# Shaping a nanobody against a RES domain protein

The target is a RES domain-containing protein from Cytophagales, and the sequence used here may be a single domain of it.

Target sequence: MLMYRLVQAAFRHEPLSGEGAARYGGRWNPKGVSLLYTTESPALSLLEILVHLNLNRIPEYFLVTLEVPDSMRTYRSEDLPKGWQSVGNAHPLPSQTFLLEWLMRPDRLLVEVPSAILPIMSNYLINPRHPLFSDCRVVNSELLAIDERLYDAGRR

Starting nanobody: EVQLVESGGGLVEAGGSLRLSCVASGLTSEIILMAWFRQVPGQEREFVSHIIWAVDSTYYADSVKGRFTISRDNAKNAMYLQMNELKPDDTAVYYCAAVRVITGPVDRPESYDFWGQGTQVTVSS

Structure prediction before any mutation:
């Protein structure tokens, strides 16, 4: 299966690292738990970055394409706990608690979840603790320039 | 650096109870997962229980579920294992383990960076 991830140029040599998610926590992982966040399309990867960009300092990104073994569980929005899309600082997040058993003891390599930003599309969460993680491979990596019209609200 | 010190082991009759303690010292602010393992001589270390520090989430091996309870005290940087309804098969050296970042399988000893010296638990019939 093909999946997409934007990786800052400084980290382009470690495109499969879940260390950023471990350091800061994410929607689906508490701090200290590594998890690799990918998306179903390059466009969604860009959208996911744009909502969190620091507009004073925009890094260069590489668009990484991954080939991943087909070992997946899918959750639709109706399968998810109330408040899974929340953006607060309350911890643990409902989404983190919901996936915690899988995070620790994965029975599948990856989980498909709706994007909190665009729920009709999917993010893929790849678990570094699963035995098949070593079978994930980078099939393409290319510099992606982010068009200024995407982050300069006064321009269009 | 993290140092882990276990205590509370001893001799107890079958059906009895013990409470193990593990006190962490040093650079403990970044520990995310703490666990108990046990080892019988000649066997590999067996996972017993873990607690994820940040979210206060606990998990137990099937062999101890319902009899053992893991807990923590943040003020003391301590983890506890309350062991009830002890059986002769629970006889082992019990080890406290910790890790700052969970990247590997949590039921494997290789996934933990810091280890205590162990405390002996002996359950007589």
């Amino acid at each position: 299966m093909l999946m997409y991830r934007l990786v800052q140029a400084a980290f382009r040599h470690e495109p499969l690292s879940g260390e950023g998610a471990a350091r800061y926590g994410g929607r689906w992982n508490p701090k200290g738990v590594s998890l690799l966040y990918t998306t179903e399309s390059p466009a969604l990867s860009l959208l996911e970055i744009l909502v969190h960009l620091n507009l004073n300092r925009i890094p260069e990104y590489f668009l990484v394409t991954l080939e991943v073994p087909d070992s997946m569980r899918t959750y639709r929005s109706e399968d998810l706990p109330k408040g899974w899309q929340s953006v607060g600082n309350a911890h643990p997040l409902p989404s983190q608690t919901f996936l915690l058993e899988w995070l620790m003891r994965p029975d599948r390599l990856l989980v498909e979840v709706p994007s909190a930003i665009l729920p009709i599309m999917s993010n893929y969460l790849i678990n570094p603790r699963h035995p098949l993680f070593s079978d994930c491979r980078v099939v393409n990596s290319e510099l992606l320039a982010i068009d200024e019209r995407l982050y300069d609200a006064g321009r269009r | 650096e993290v140092q882990l010190v276990e205590s509370g082991g001893g001799l107890v009759e079958a059906g009895g109870s013990l409470r193990l303690s593990c006190v962490a010292s040093g650079l403990t602010s970044e520990i995310i997962l703490m666990a108990w393992f046990r080892q019988v001589p000649g066997q590999e270390r067996e996972f017993v229980s873990h607690i994820i520090w940040a979210v206060d989430s606990t998990y137990y091996a099937d062999s101890v579920k319902g009899r053992f309870t893991i807990s923590r005290d943040n003020a003391k940087n301590a983890m506890y294992l309350q062991m009830n309804e002890l059986k002769p098969d629970d006889t082992a050296v019990y080890y406290c383990a910790a890790v700052r970042v969970i990247t590997g399988p949590v039921d494997r000893p290789e996934s933990y960076d810091f280890w205590g010296q162990g405390t002996q638990v002996t359950v007589s019939s």

Residues are numbered sequentially along each chain, without an antibody scheme. The site on the target centres on the loop from P30 to S34, along with helical residues such as L100 and M104 and other loop residues, including P92, R105 and R129.

At the start, the nanobody's I102, in CDR3, pairs its backbone with those of target G32 and S34. In CDR1, I32 rests on target G32. In CDR2, I52 meets target L100 and M104, V55 meets target P30 and P92, and Y59 hydrogen-bonds to target R105.

None of these nanobodies has been made or assayed, so all structures and binding effects are computed. Each mutant is compared with the parent, the best design so far, and a substitution is carried forward only where stated.

## V101N

What happens when a valine in CDR3 becomes a polar asparagine?

Prediction: The modelled interaction gets weaker. V101 only grazes target E19, A22 and G32, and with asparagine the nanobody has no dependable placement. An amide may be harder to strip of water here than a small nonpolar group.

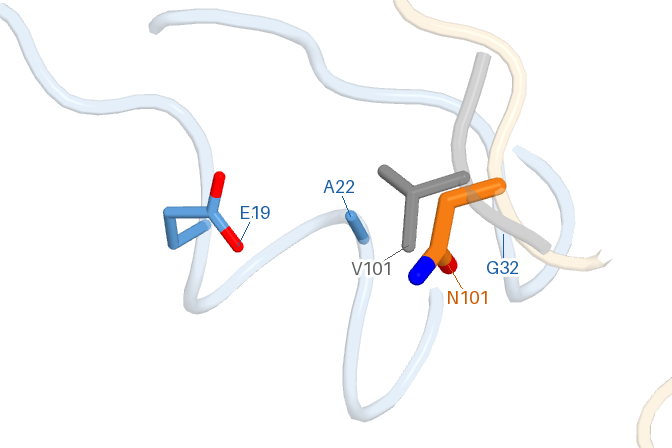
V101N beside target E19, A22 and G32, with the old side chain gray, the new one orange and target residues blue. The close-ups each come from a single predicted structure, whose polar contacts are dashed; a bond that most other predictions lack is treated as absent in the text.

## V106Y

How does a large aromatic tyrosine fare in place of another CDR3 valine?

Prediction: V106Y is predicted to boost binding, and this mutant becomes the parent. Valine hardly reaches target M104 and R105, whereas tyrosine lies against both, probably because its broad ring suits their long side chains. Elsewhere, binder V101 settles against target A22 and binder T103 gains a hydrogen bond to target S34, while binder Y59 loses its hydrogen bond to target R105.

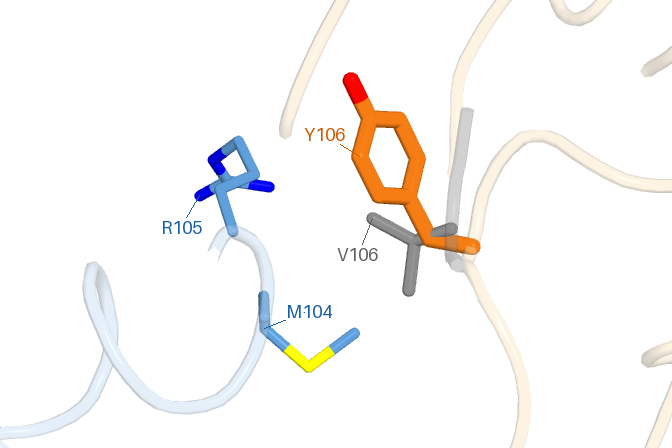
V106Y with target M104 and R105.

## G104E

What if the CDR3 glycine at position 104 becomes an acidic glutamate?

Prediction: The modelled interaction gets much weaker. Binder G104 just brushes target R129, so a salt bridge might seem possible, yet the mutant cannot be placed reliably. The loop may need glycine's small size or its backbone freedom.

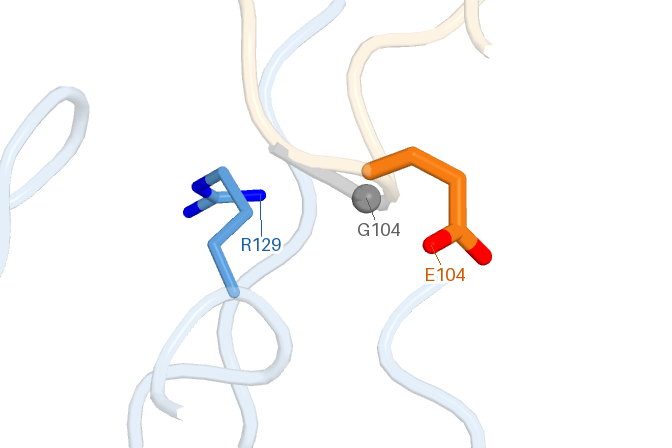
G104E with target R129.

## A54D

How does CDR2 respond when alanine gives way to aspartate?

Prediction: A54D is expected to diminish binding sharply. Alanine makes only glancing contact with target P30 and K31, and the mutant's position is uncertain. Despite the nearby lysine, a larger, charged group may be hard to fit or keep hydrated here.

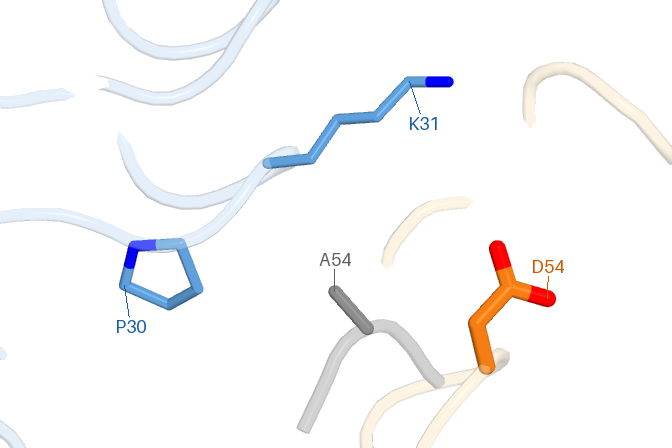
A54D overlaid on the parent's pose, near target P30 and K31.

## I102P

What does proline do in place of the CDR3 isoleucine?

Prediction: Computed binding falls steeply. The I102 backbone hydrogen-bonds to target G32, S34 and R129, while its side chain sits against target V33 and M104. No convincing complex emerges with proline, which lacks a backbone NH and probably disrupts the pairing with the target loop.

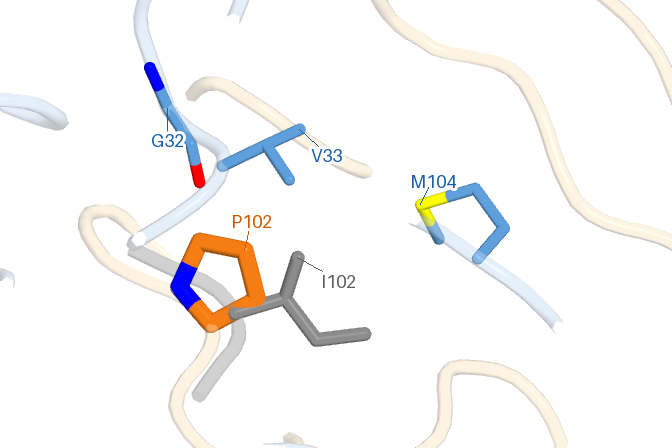
I102P overlaid on the parent's pose, with target G32, V33 and M104.

## V101L

What follows when CDR3 position 101 stays nonpolar but grows to leucine?

Prediction: V101L is predicted to diminish binding. Valine rests on target A22, and leucine reaches target E19 and G32 as well. Binder V55 also gains contact with target L100, but binder T103 loses its hydrogen bond to target S34. The extra bulk may shift the loop, so more contact need not mean a better fit.

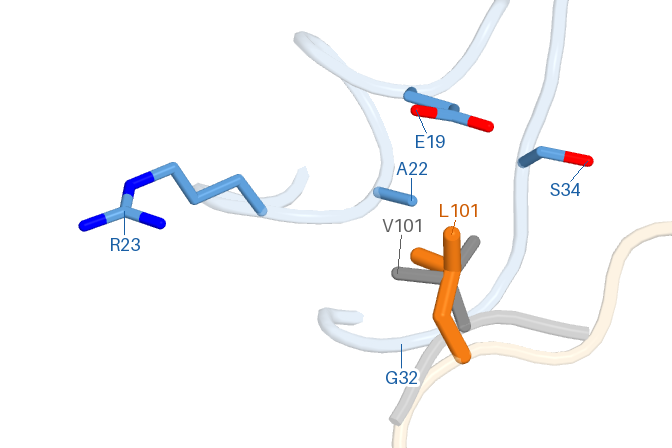
V101L among target E19, A22, R23, G32 and S34.

## V55A

What is the effect of shortening a CDR2 valine to alanine?

Prediction: The result is a weaker modelled interaction. Valine nestles against target P30 and P92, while alanine loses both and only skims target L100. The proline rings seem to offer a nonpolar surface that alanine is too short to cover.

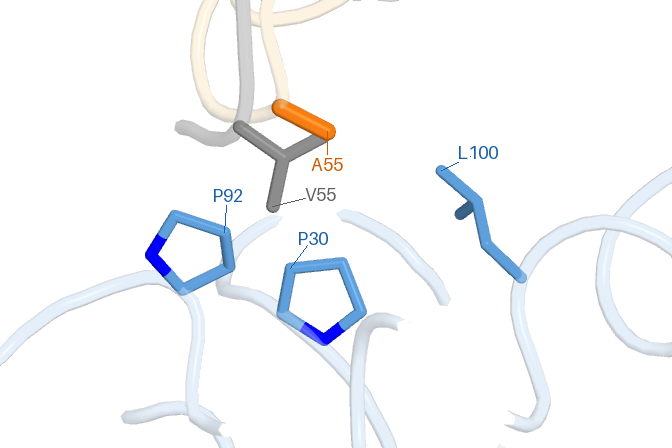
V55A with target P30, P92 and L100.

## I32D

How does aspartate fare in place of the CDR1 isoleucine at position 32?

Prediction: The modelled interaction becomes far weaker. Binder I32 leans on target K31 and G32, and the mutant finds no well-defined seat. Holding a carboxylate against this loop may cost more in lost hydration than the lysine can repay.

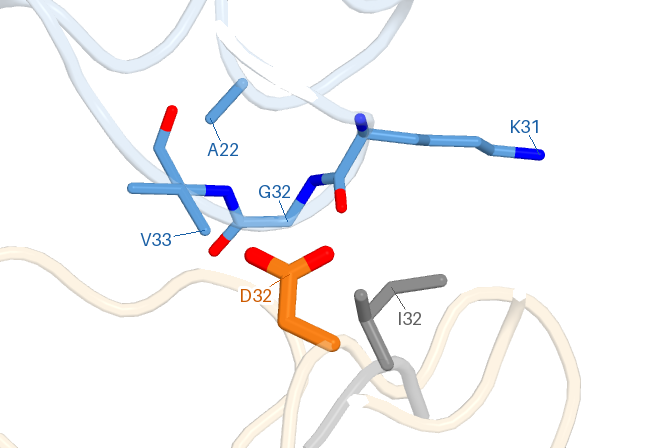
I32D overlaid on the parent's pose, near target A22, K31, G32 and V33.

## Y106E

What if the new CDR3 tyrosine is exchanged for glutamate?

Prediction: Y106E is predicted to diminish binding greatly. Tyrosine covers target M104 and R105, whereas glutamate leaves the complex poorly defined. A charge opposite to the arginine's apparently cannot replace a ring that lies against both residues.

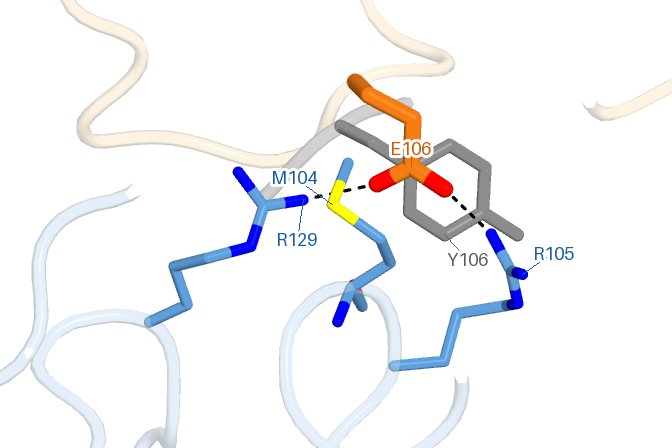
Y106E with target M104, R105 and R129.

## G104D

How does aspartate, the shorter acid, do in place of the CDR3 glycine?

Prediction: Expected binding drops a long way. Glycine's light touch on target R129 gives way to an uncertain arrangement. Both acids fare poorly here, which could reflect crowding, backbone strain or repulsion from nearby target E14 and E19. These mutants cannot separate the possibilities.

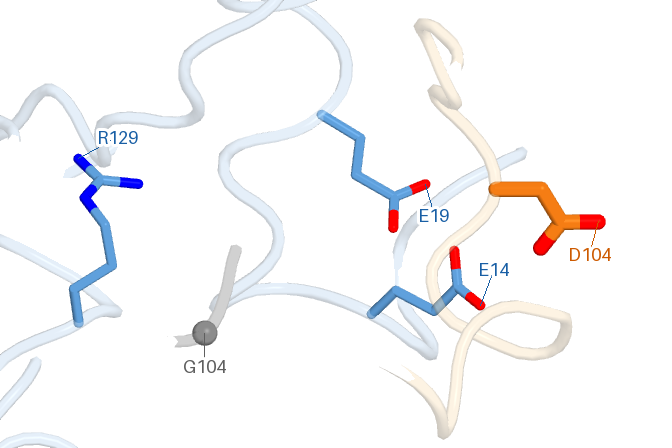
G104D overlaid on the parent's pose, near target E14, E19 and R129.

## Y59L

What happens when a CDR2 tyrosine becomes an aliphatic leucine?

Prediction: This substitution makes the modelled interaction much weaker. Both side chains contact target R105, though binder T103 loses its hydrogen bond to target S34 in the mutant. A flat ring may suit the arginine better, but the contacts do not fully explain so large a drop.

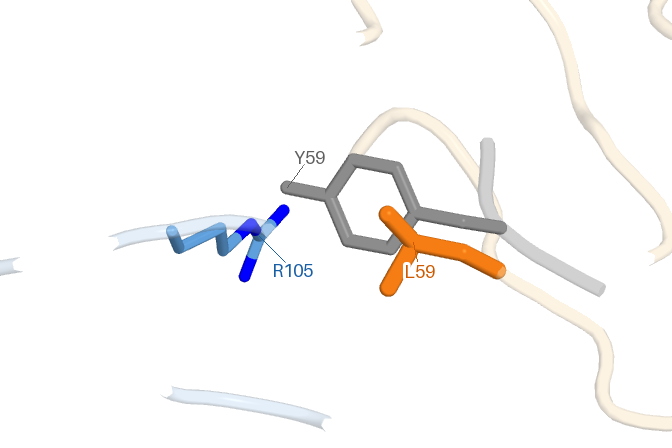
Y59L with target R105.

## I102S

What does a small, polar serine do at CDR3 position 102?

Prediction: I102S is expected to diminish binding severely, and the nanobody's placement becomes unreliable. Unlike proline, serine could still make isoleucine's backbone hydrogen bonds. This suggests that nonpolar contact with target V33 and M104 matters too, perhaps by holding the backbone in register.

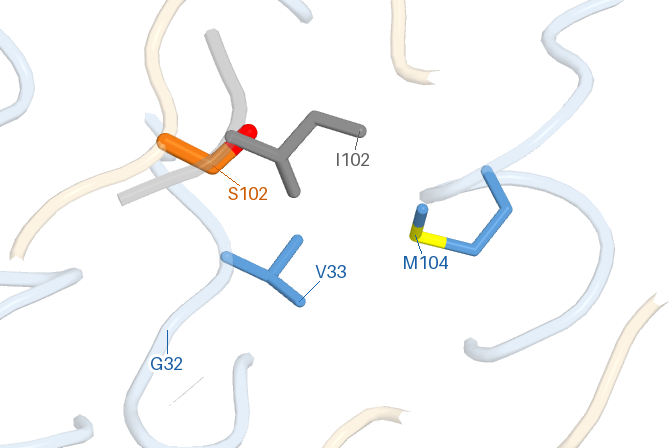
I102S with target G32, V33 and M104.

## T103Q

What if a CDR3 threonine is replaced by the longer glutamine?

Prediction: The modelled interaction weakens. Threonine hydrogen-bonds to target S34, and glutamine keeps that partner while adding target E19. The contacts alone do not explain the loss, although fixing a flexible side chain in place may cost more than the added bond returns.

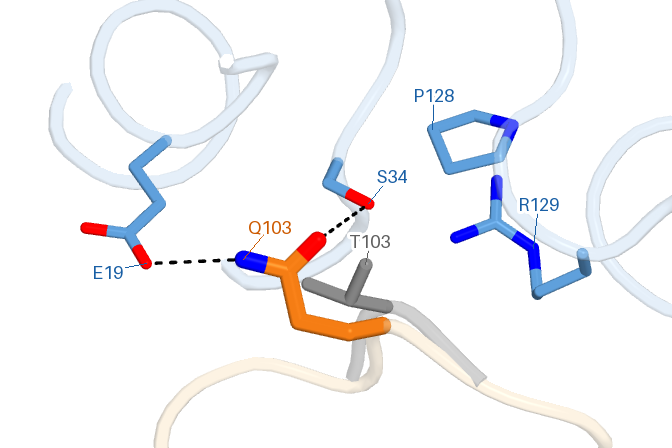
T103Q with target E19, S34, P128 and R129.

## Y106D

How does aspartate compare with tyrosine at CDR3 position 106?

Prediction: Binding is predicted to be far weaker. The ring that lies on target M104 and R105 is gone, and no trustworthy arrangement takes its place. Together with valine and glutamate, aspartate points to a preference for a broad, uncharged side chain here.

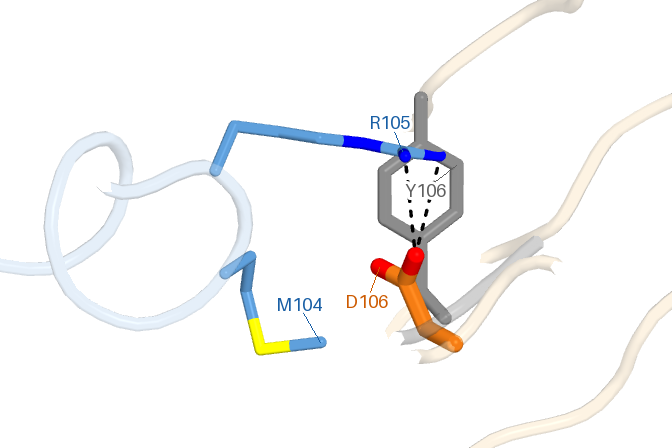
Y106D with target M104 and R105.

## I32T

What happens when CDR1 position 32 changes from isoleucine to threonine?

Prediction: The modelled interaction gets stronger, and I32T joins V106Y in the parent. Threonine touches target K31 and G32 just as isoleucine does, so the contacts do not reveal the cause. A smaller, mildly polar branched residue may suit this loop while avoiding the charge that aspartate brings.

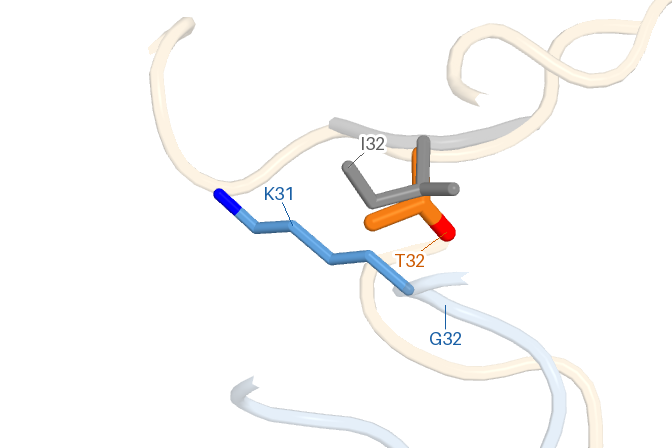
I32T with target K31 and G32.

## R100E

What comes of reversing a charge in CDR3, from arginine to glutamate?

Prediction: R100E is predicted to boost binding and is carried into the parent. Either side chain scarcely meets target G32, so direct contact does not account for the gain. Longer-range electrostatics might, since the site includes the target's positively charged K31, R105 and R129.

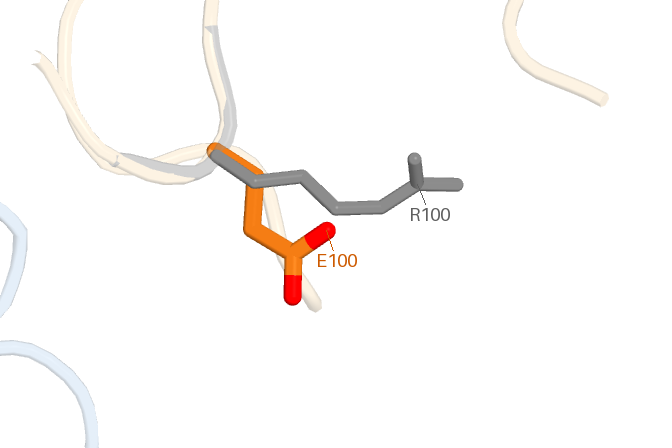
R100E, with no target residue close enough to be drawn.

## L33M

How does a flexible methionine fare in place of leucine at CDR1 position 33?

Prediction: The modelled interaction is essentially unchanged, and the parent keeps leucine. Methionine makes fuller contact with target M104, which leucine only grazes, but that extra contact brings no evident benefit.

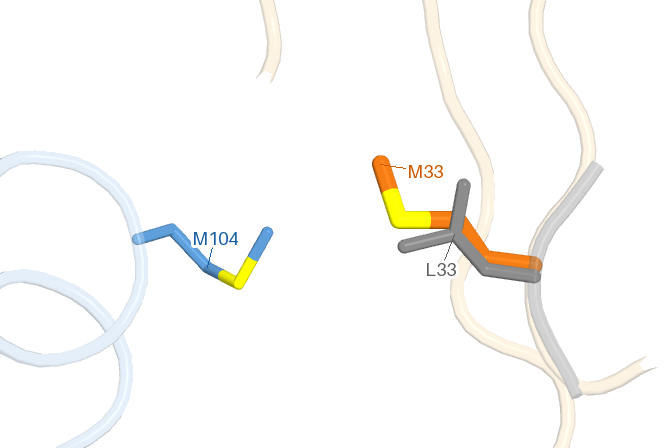
L33M with target M104.

## I102V

What if the isoleucine at CDR3 position 102 is trimmed to valine?

Prediction: Computed binding stays about level, so isoleucine remains. Valine preserves the backbone hydrogen bonds to target G32, S34 and R129 and still rests on target V33 and M104, although binder V55 loses contact with target P30. Either branched, nonpolar side chain appears to serve.

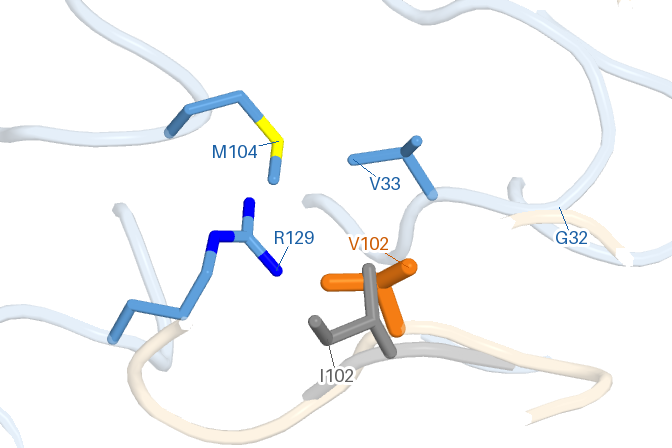
I102V with target G32, V33, M104 and R129.

## The resulting nanobody

The best design overall carries I32T, R100E and V106Y. Its modelled interaction is far stronger than that of the starting nanobody, and confidence in its predicted interface is moderate.

Final sequence: EVQLVESGGGLVEAGGSLRLSCVASGLTSEITLMAWFRQVPGQEREFVSHIIWAVDSTYYADSVKGRFTISRDNAKNAMYLQMNELKPDDTAVYYCAAVEVITGPYDRPESYDFWGQGTQVTVSS

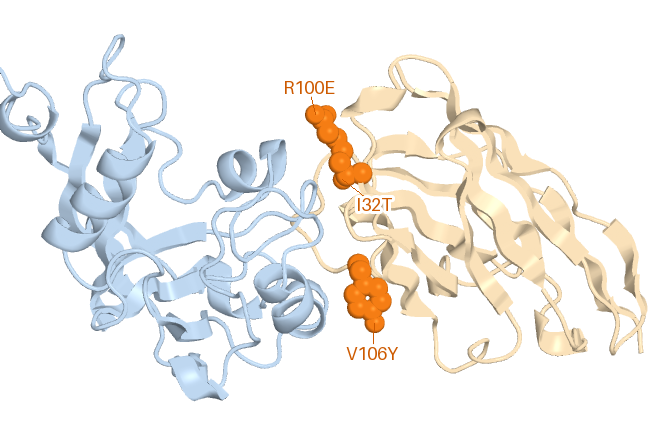
The whole final complex, with the target pale blue, the binder pale orange and the side chains that differ from the start as orange spheres.

## What this target wants from a binder

The predictions favor a CDR3 that pairs its backbone with target G32 and S34. Binder position 102 carries that pairing and does best with isoleucine or valine against target V33 and M104, rather than proline or serine. Around it, the compact V101, T103 and G104 are preferred to the replacements tried, even those that add contacts.

Toward target M104 and R105, the predictions favor aromatic rings, with binder Y106 against both and binder Y59 against the arginine. Binder I52 also meets target M104, though no mutant probes it. Valine is preferred to alanine at binder position 55, against target P30 and P92, and neutral threonine is the best residue tried at binder position 32, beside target K31 and G32.

Negative charge is favored at binder position 100, which makes little direct contact. The acids tried at binder positions 32, 54, 104 and 106 are all predicted to diminish binding greatly and are best avoided, even though each position has a target lysine or arginine nearby.